# Fitting a minibinder to an archaeal G domain

A tryptophan sits almost at the very start of the target, a G domain-containing protein from unclassified Theionarchaea. Our starting design, a 79-residue minibinder, lays a helix against it and pairs a strand with the target's last strand.

Target sequence: MWKFTDLENHRCLILGELNTGKTSLTQALLNEAEALRRSIAVIDMAPHKKTGVGGKLVCDCDNNCDYYTTEIATPRLSGKTPEEVINLAELNKQRIDNLLEKYTPRDVLFINDVSIYLQRGDVKKVVSIMSLSKTCIINGYFGTKLGNDPFSQEERTKMKELQNHCDRIVWR

Starting binder: MKEKFSSYAELSAALAEAARAVNDDALAAAREALDIFRRSVSLSDAGEGLSLKKNGYWVHLFPGEEDGEHFYVYDLEPA

Backbone model:
Amino acid sequence: MWKFTDLENHRCLILGELNTGKTSLTQALLNEAEALRRSIAVIDMAPHKKTGVGGKLVCDCDNNCDYYTTEIATPRLSGKTPEEVINLAELNKQRIDNLLEKYTPRDVLFINDVSIYLQRGDVKKVVSIMSLSKTCIINGYFGTKLGNDPFSQEERTKMKELQNHCDRIVWR
Amino acid sequence: MKEKFSSYAELSAALAEAARAVNDDALAAAREALDIFRRSVSLSDAGEGLSLKKNGYWVHLFPGEEDGEHFYVYDLEPA
Repeated sequence: MWKFTDLENHRCLILGELNTGKTSLTQALLNEAEALRRSIAVIDMAPHKKTGVGGKLVCDCDNNCDYYTTEIATPRLSGKTPEEVINLAELNKQRIDNLLEKYTPRDVLFINDVSIYLQRGDVKKVVSIMSLSKTCIINGYFGTKLGNDPFSQEERTKMKELQNHCDRIVWR
Repeated sequence: MKEKFSSYAELSAALAEAARAVNDDALAAAREALDIFRRSVSLSDAGEGLSLKKNGYWVHLFPGEEDGEHFYVYDLEPA
């Protein structure tokens, strides 16, 4: 069982295929960080749960946790053509970029479903946000079950690049 | 290329020996990764792997399965 204290003061990435428990592990770590009264920011890039896919984190946002989220499409599930998939992913990128303009860092950063941003977003932007926190716990899709077309390959390439900016990788 | 180990104990001994042969920094990284990985193995989280960067080294620890038999592998490389 992974504990928050194993990841504290590190840049951590939780990777795997859909439905491998990435969100559940992230939620458990978030609950531990809250119980430890850490200063927490959550950037939730996940869509609402649909047909067993997606799902946002639950944050107990009293005094210790700032929660940032926006409406997120599901490009590969909702897109009927390759062009529509790209357009939906671009919409997600724009919405998340707008969300990030309002972001104020805390000591502990959680990012849920970063891969949805990286379908069209810039790895350097994610890295710059990560640099503002002592602890980063980030999850994202990494696999081939959603496809191996050029769109999916670009997503995977950016997720690989993000790994170079982390010092702990959990493989689910 | 990677040697398969049938138990955590065999994996731990092999990785510690390999890391010690490199230097103390590699050994410290290997020991931290093994300690964290041990909790995963003890809780039967069979699909969960770990990559840990410390002291200029990556330590990679993965469970695996072939023909119904579980095994473990490690890799140790400069970061």

Every structure here is a prediction, and every effect on binding is computed from those structures rather than measured. Each candidate is built on, and compared with, the best design so far, called the reference.

## Glu32→Trp and Leu50→Met

The predicted effect of Glu32→Trp with Leu50→Met on binding is strongly unfavorable. In the binder's second helix, Glu32 forms a salt bridge with the target's Arg168, which tryptophan can only lean against. In the first strand, methionine keeps leucine's contact with the target's Trp2. The lost charge pair is a plausible culprit, though neither substitution is tested alone.

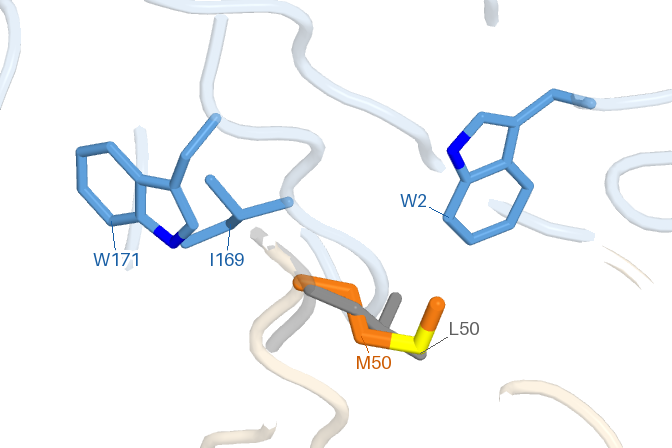
Leu50→Met, with the old side chain gray, the new one orange, and target residues Trp2, Ile169 and Trp171 blue. Each close-up shows one of several predicted models, with close polar atoms joined by dashes; some don't hold up in repeat predictions, and the text doesn't count them.

## Ser51→Gly and Phe62→Ala

Per the model, Ser51→Gly with Phe62→Ala probably impairs recognition of the target. Glycine preserves the backbone pairing with the target's Ile169 but gives up serine's packing there and its hydrogen bond to Trp171. On the binder's second strand, alanine loses phenylalanine's contact with that same tryptophan.

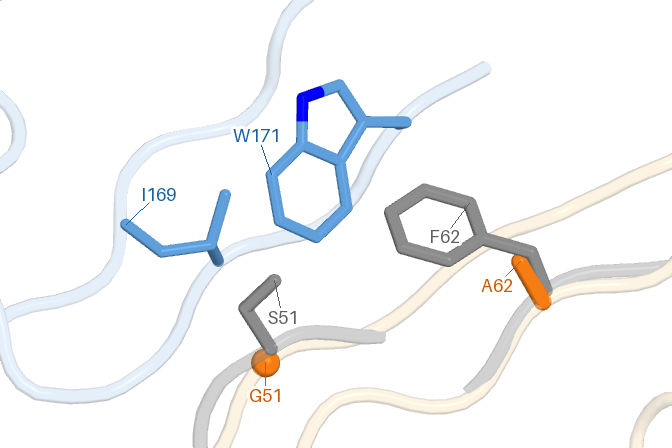
Ser51→Gly and Phe62→Ala beside the target's Ile169 and Trp171.

## Arg39→Lys and Trp58→Ala

Here is the call for Arg39→Lys with Trp58→Ala: predicted binding is sharply down. Lysine retains the helix's salt bridge to the target's Asp6, but the backbone hydrogen bond to Met1 disappears. On the second strand, alanine no longer covers the target's Asp167 and Ile169.

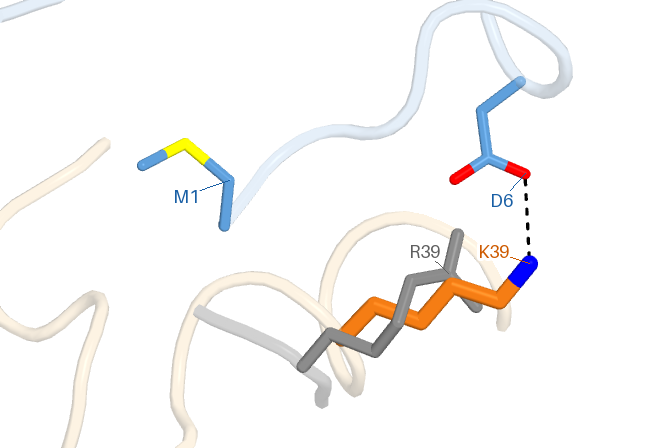
Arg39→Lys with the target's Met1 and Asp6.

## Trp58→Phe

Against the reference, Trp58→Phe is predicted to make a much poorer binder. The smaller ring leaves the target's Asp167 and Ile169 for Asn164, and new contacts from the binder's Ile36 and Lys53 do not compensate. Tryptophan's broad double ring seems to supply a reach that phenylalanine lacks.

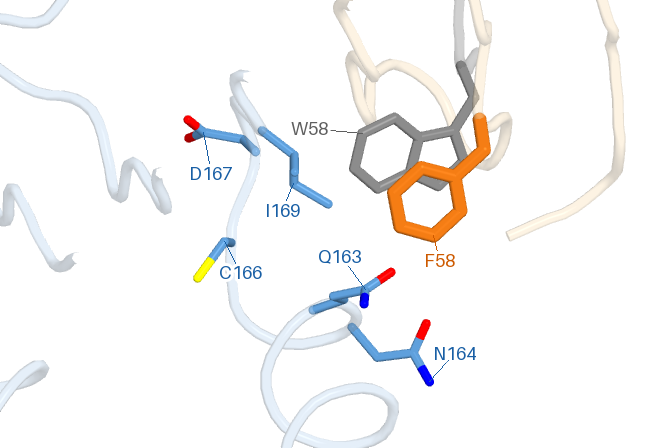
Trp58→Phe near the target's Asn164, Asp167 and Ile169.

## Ile36→Lys

Ile36→Lys registers as unfavorable for modelled binding. This helix isoleucine rests against the target's Trp2 and Asp6. Lysine still touches Trp2 and forms a salt bridge with Asp6, but perhaps that does not repay the cost of drawing a charge out of water.

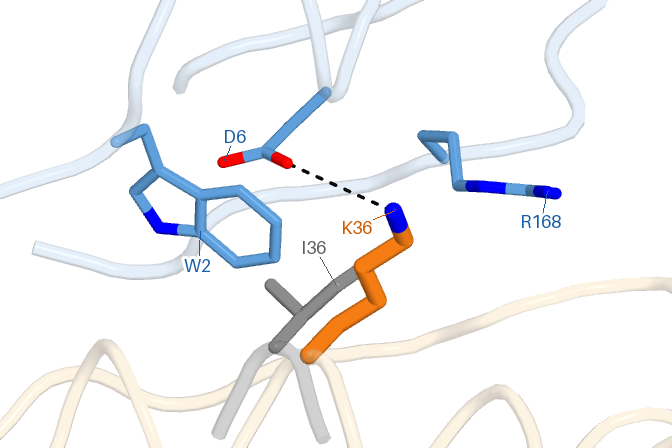
Ile36→Lys among the target's Trp2, Asp6 and Arg168.

## Gly49→Gln and Phe62→Trp

The model suggests that Gly49→Gln with Phe62→Trp severely impairs recognition. In the first strand, glutamine keeps the backbone hydrogen bond to the target's Trp171 and adds packing. However, the larger ring at binder position 62 finds no stable contact, and Ser51 stops packing against the target's Ile169. The added bulk may crowd this corner.

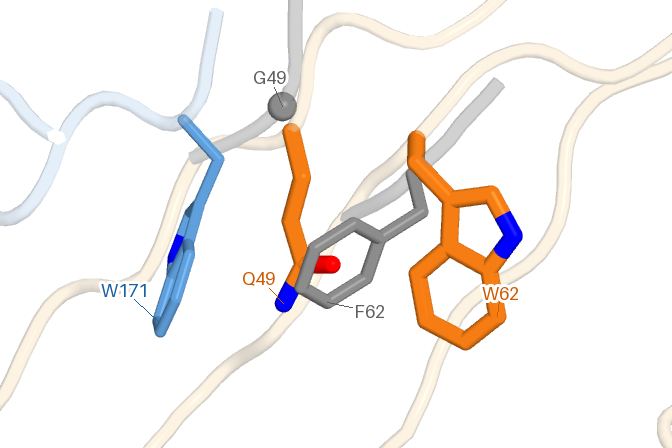
Gly49→Gln and Phe62→Trp around the target's Trp171.

## Arg39→His and Gly49→Ile

For Arg39→His with Gly49→Ile, computed binding is far down. The reference uses these positions to hold the target's Met1, Asp6 and Trp171. The candidate cannot be placed reliably on the target, so there are no new contacts to explain the result.

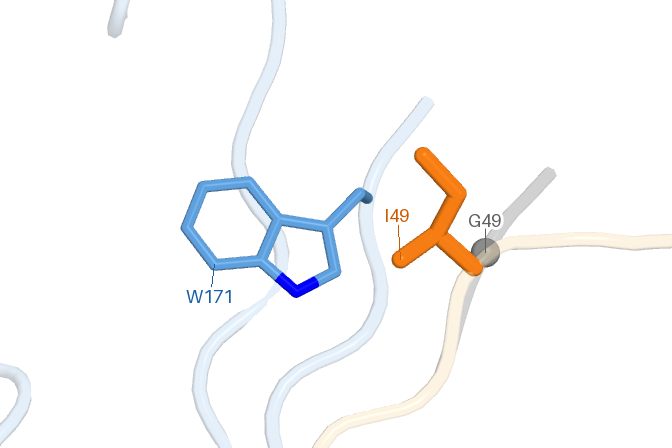
Gly49→Ile next to the target's Trp171.

## Glu32→Lys and Phe62→Tyr

Glu32→Lys with Phe62→Tyr is expected to leave the binder much weaker than the reference. Lysine puts a like charge where glutamate paired with the target's Arg168, and the contact vanishes. Tyrosine adds only a hydroxyl, yet loses its hold on the target's Trp171. Either loss could matter.

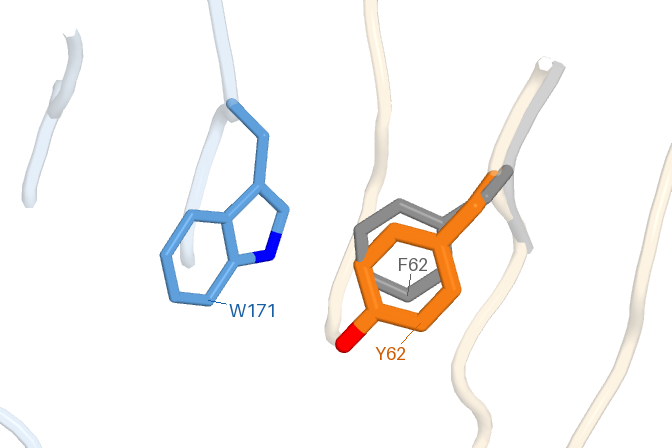
Phe62→Tyr and the target's Trp171.

## Leu43→Tyr and Trp58→Tyr

The computed effect of Leu43→Tyr with Trp58→Tyr is heavily unfavorable. In the binder's loop, Tyr43 keeps leucine's packing with the target's Met1, adds a backbone hydrogen bond there and reaches Lys3. Meanwhile, the binder's Tyr58 leaves the target's Asp167 and Ile169 and only grazes Asn164, echoing phenylalanine.

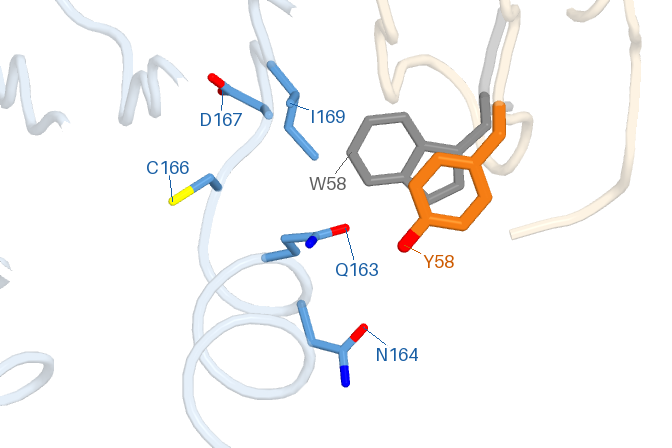
Trp58→Tyr near the target's Asn164, Asp167 and Ile169.

## Ile36→Glu and Ser51→Val

According to the model, Ile36→Glu with Ser51→Val probably damages recognition badly. No trustworthy arrangement of the complex emerges, so any reason is conjecture. Glutamate would bring a negative charge near the target's Asp6, and valine lacks the hydroxyl that bonds to its Trp171.

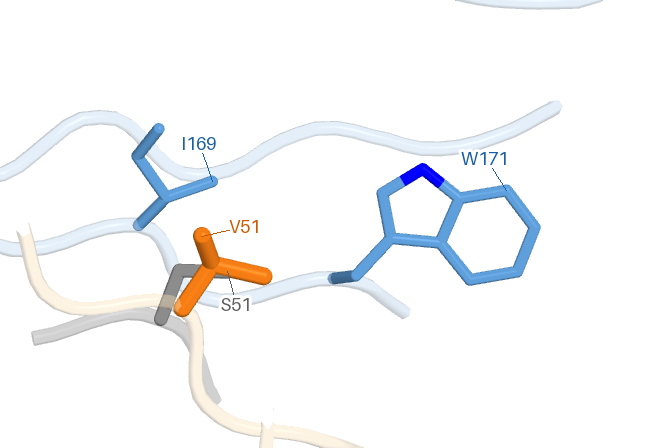
Ser51→Val beside the target's Ile169 and Trp171.

## Leu50→Tyr and Trp58→Tyr

The call on Leu50→Tyr with Trp58→Tyr is a steep fall in predicted binding. The binder's Tyr50 stays against the target's Trp2 and adds packing and a hydrogen bond with Arg168. Position 58 again loses the target's Asp167 and Ile169, which may outweigh those additions.

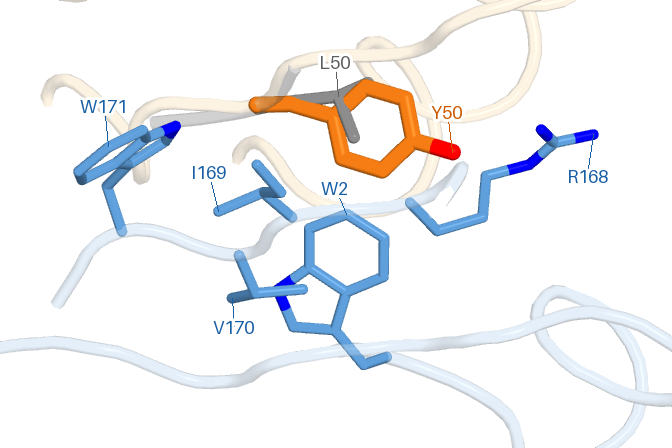
Leu50→Tyr with target residues including Trp2 and Arg168.

## Ile36→Arg

Compared with the reference, Ile36→Arg is predicted to give a poorer binder. Arginine preserves packing with the target's Trp2 and Asp6 and adds a salt bridge to the latter. Taken with the lysine result, this suggests that the position prefers a compact, uncharged side chain.

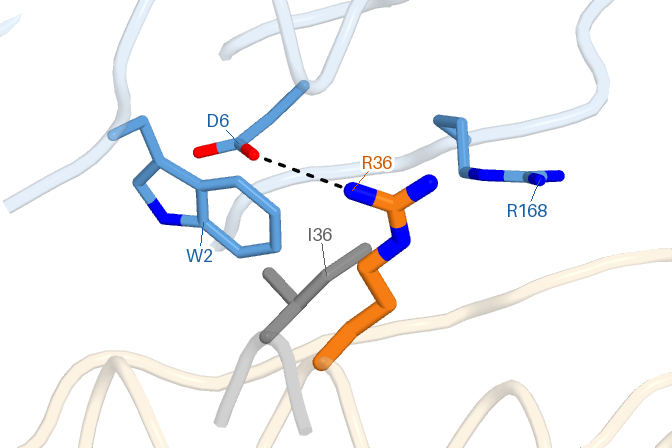
Ile36→Arg among the target's Trp2, Asp6 and Arg168.

## Ser51→Asn and Leu52→Val

Ser51→Asn with Leu52→Val comes out as very unfavorable for predicted binding. Along the first strand, asparagine keeps serine's contacts with the target's Ile169, and valine, like leucine, touches its Arg168. The hydrogen bond to the target's Trp171 is lost, but contacts also form elsewhere, so the size of the drop is hard to explain.

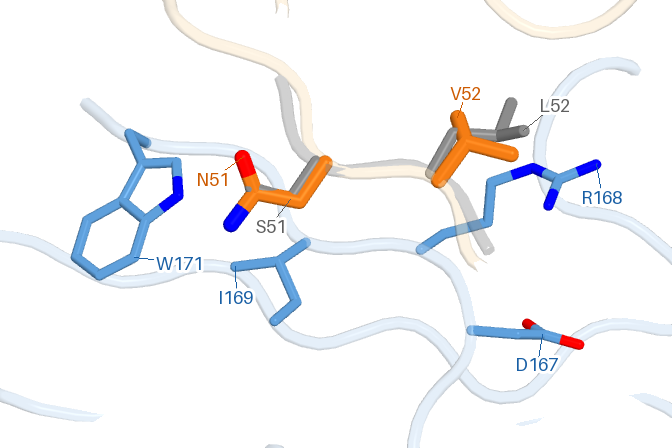
Ser51→Asn and Leu52→Val with the target's Asp167, Arg168, Ile169 and Trp171.

## Arg39→Lys

Per the model, Arg39→Lys alone probably impairs recognition. Again the salt bridge to the target's Asp6 survives while the backbone bond to Met1 goes, perhaps through a small shift in the helix. The penalty is milder than when Trp58→Ala comes along, further evidence for that tryptophan's importance.

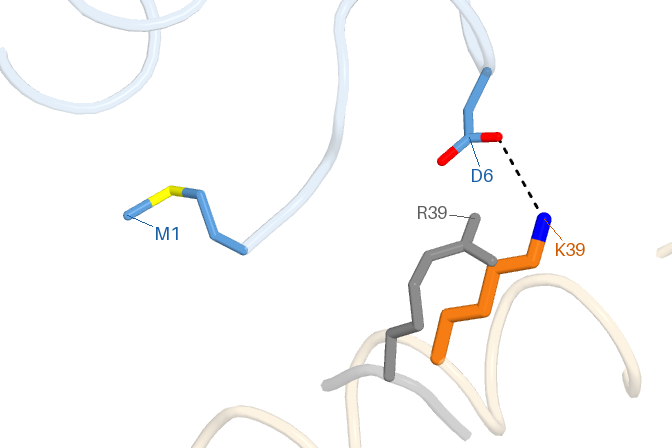
Arg39→Lys beside the target's Met1 and Asp6.

## Ile36→Val and Glu48→Gln

For Ile36→Val with Glu48→Gln, predicted binding is up. Valine keeps the target's Trp2 and releases Asp6. In the binder's loop, glutamine trades a salt bridge with the target's Arg172 for a hydrogen bond, still packs there, and no longer bonds to Trp2.

Nearby, the binder's Ser40 gains hydrogen bonds to the target's Met1 and Asp6, and binder residue Val41 meets Trp2. The helix end appears to settle differently, though neither substitution can take sole credit. This candidate becomes the reference.

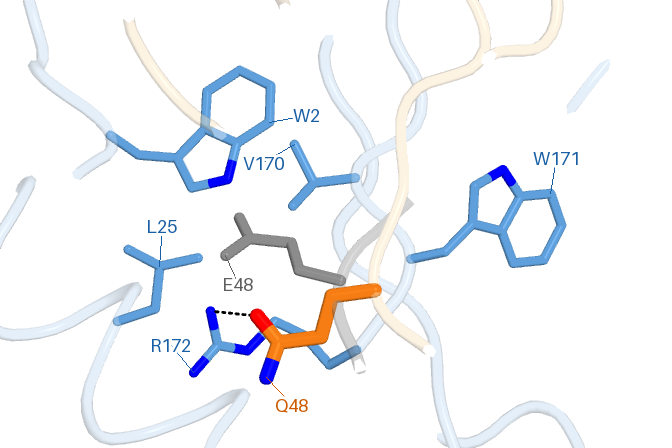
Glu48→Gln with target residues including Trp2, Trp171 and Arg172.

## Ser40→Arg

Against the new reference, Ser40→Arg is predicted to leave binding about unchanged. Arginine lies along the target's Trp2, Lys3 and Asp6, forming a salt bridge with the last. Serine's hydrogen bonds go, as does the contact between the binder's Val41 and the target's Trp2. Gains and losses may cancel, and the substitution is not kept.

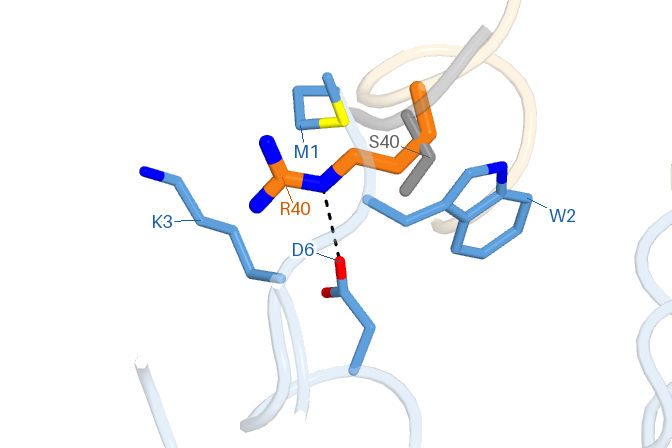
Ser40→Arg beside the target's Met1, Trp2, Lys3 and Asp6.

## Ser40→Asn

The modelled effect of Ser40→Asn on binding is favorable. Like serine, asparagine touches the target's Trp2 and hydrogen-bonds to Asp6, but it bonds to the backbone of Lys3 in place of Met1. An amide can both donate and accept hydrogen bonds, which plausibly suits this polar spot. The substitution joins the reference.

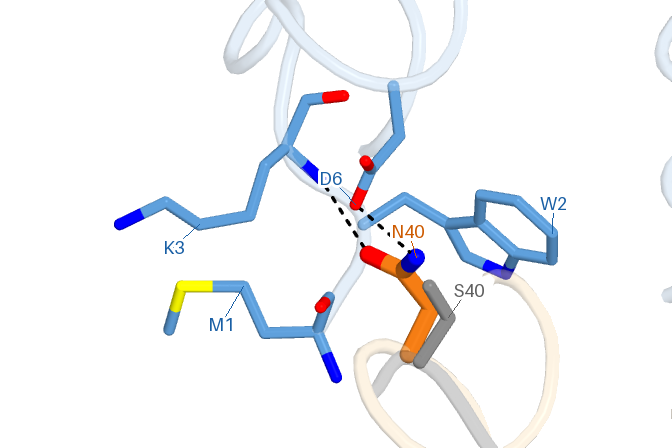
Ser40→Asn beside the target's Met1, Trp2, Lys3 and Asp6.

## Arg39→Ala

In the model, Arg39→Ala probably leaves recognition intact. Arginine's salt bridge to the target's Asp6 gives way to a glancing touch. In this reference, the arginine already lacks its bond to the target's Met1, and the binder's Asn40 also holds Asp6, which may make the bridge dispensable. The reference keeps arginine.

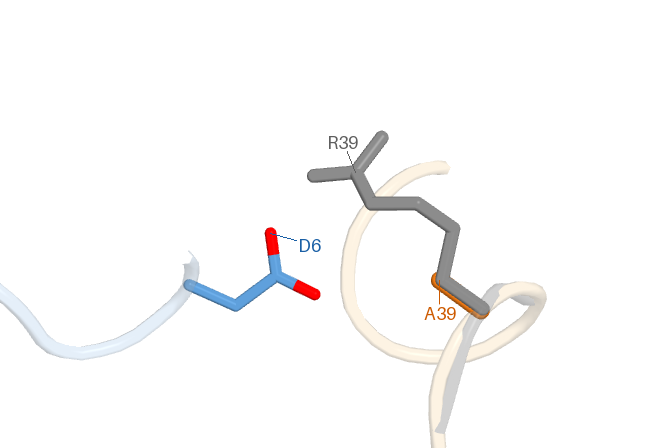
Arg39→Ala and the target's Asp6.

## The resulting design

The best design carries Ile36→Val, Ser40→Asn and Glu48→Gln. It is predicted to bind far better than the start, and its interface is modelled with confidence.

Final binder: MKEKFSSYAELSAALAEAARAVNDDALAAAREALDVFRRNVSLSDAGQGLSLKKNGYWVHLFPGEEDGEHFYVYDLEPA

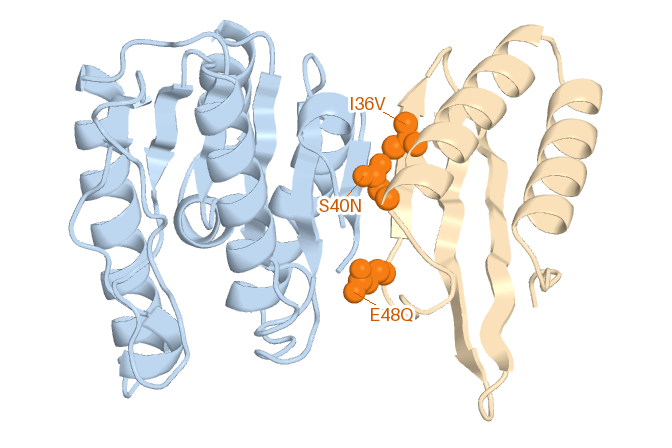
The final complex, with the target pale blue, the binder pale orange, and the side chains from Ile36→Val, Ser40→Asn and Glu48→Gln as orange spheres.

## What this target wants

The predictions favor a binder strand whose Gly49, Ser51 and Lys53 pair with the backbone of the target's Trp171, Ile169 and Asp167. The binder's Trp58, over the target's Ile169, is the clearest side-chain requirement. Evidence from paired substitutions also supports keeping glycine at 49, serine's small hydroxyl at 51 and phenylalanine at 62 around the target's Trp171, leucines at 50 and 52, and glutamate at 32 opposite its Arg168.

Around the target's Trp2, the predictions favor a small hydrophobic residue at binder position 36 and a neutral amide at 40. Glutamine at 48, tested only alongside valine at 36, faces the target's Arg172. The binder's Arg39 appears optional once Asn40 and those substitutions are present.

The models argue against charge at binder position 36, smaller rings at 58 and extra bulk around the target's Trp171. They also caution against chasing salt bridges: none of the new ones to the target's Asp6 improves predicted binding.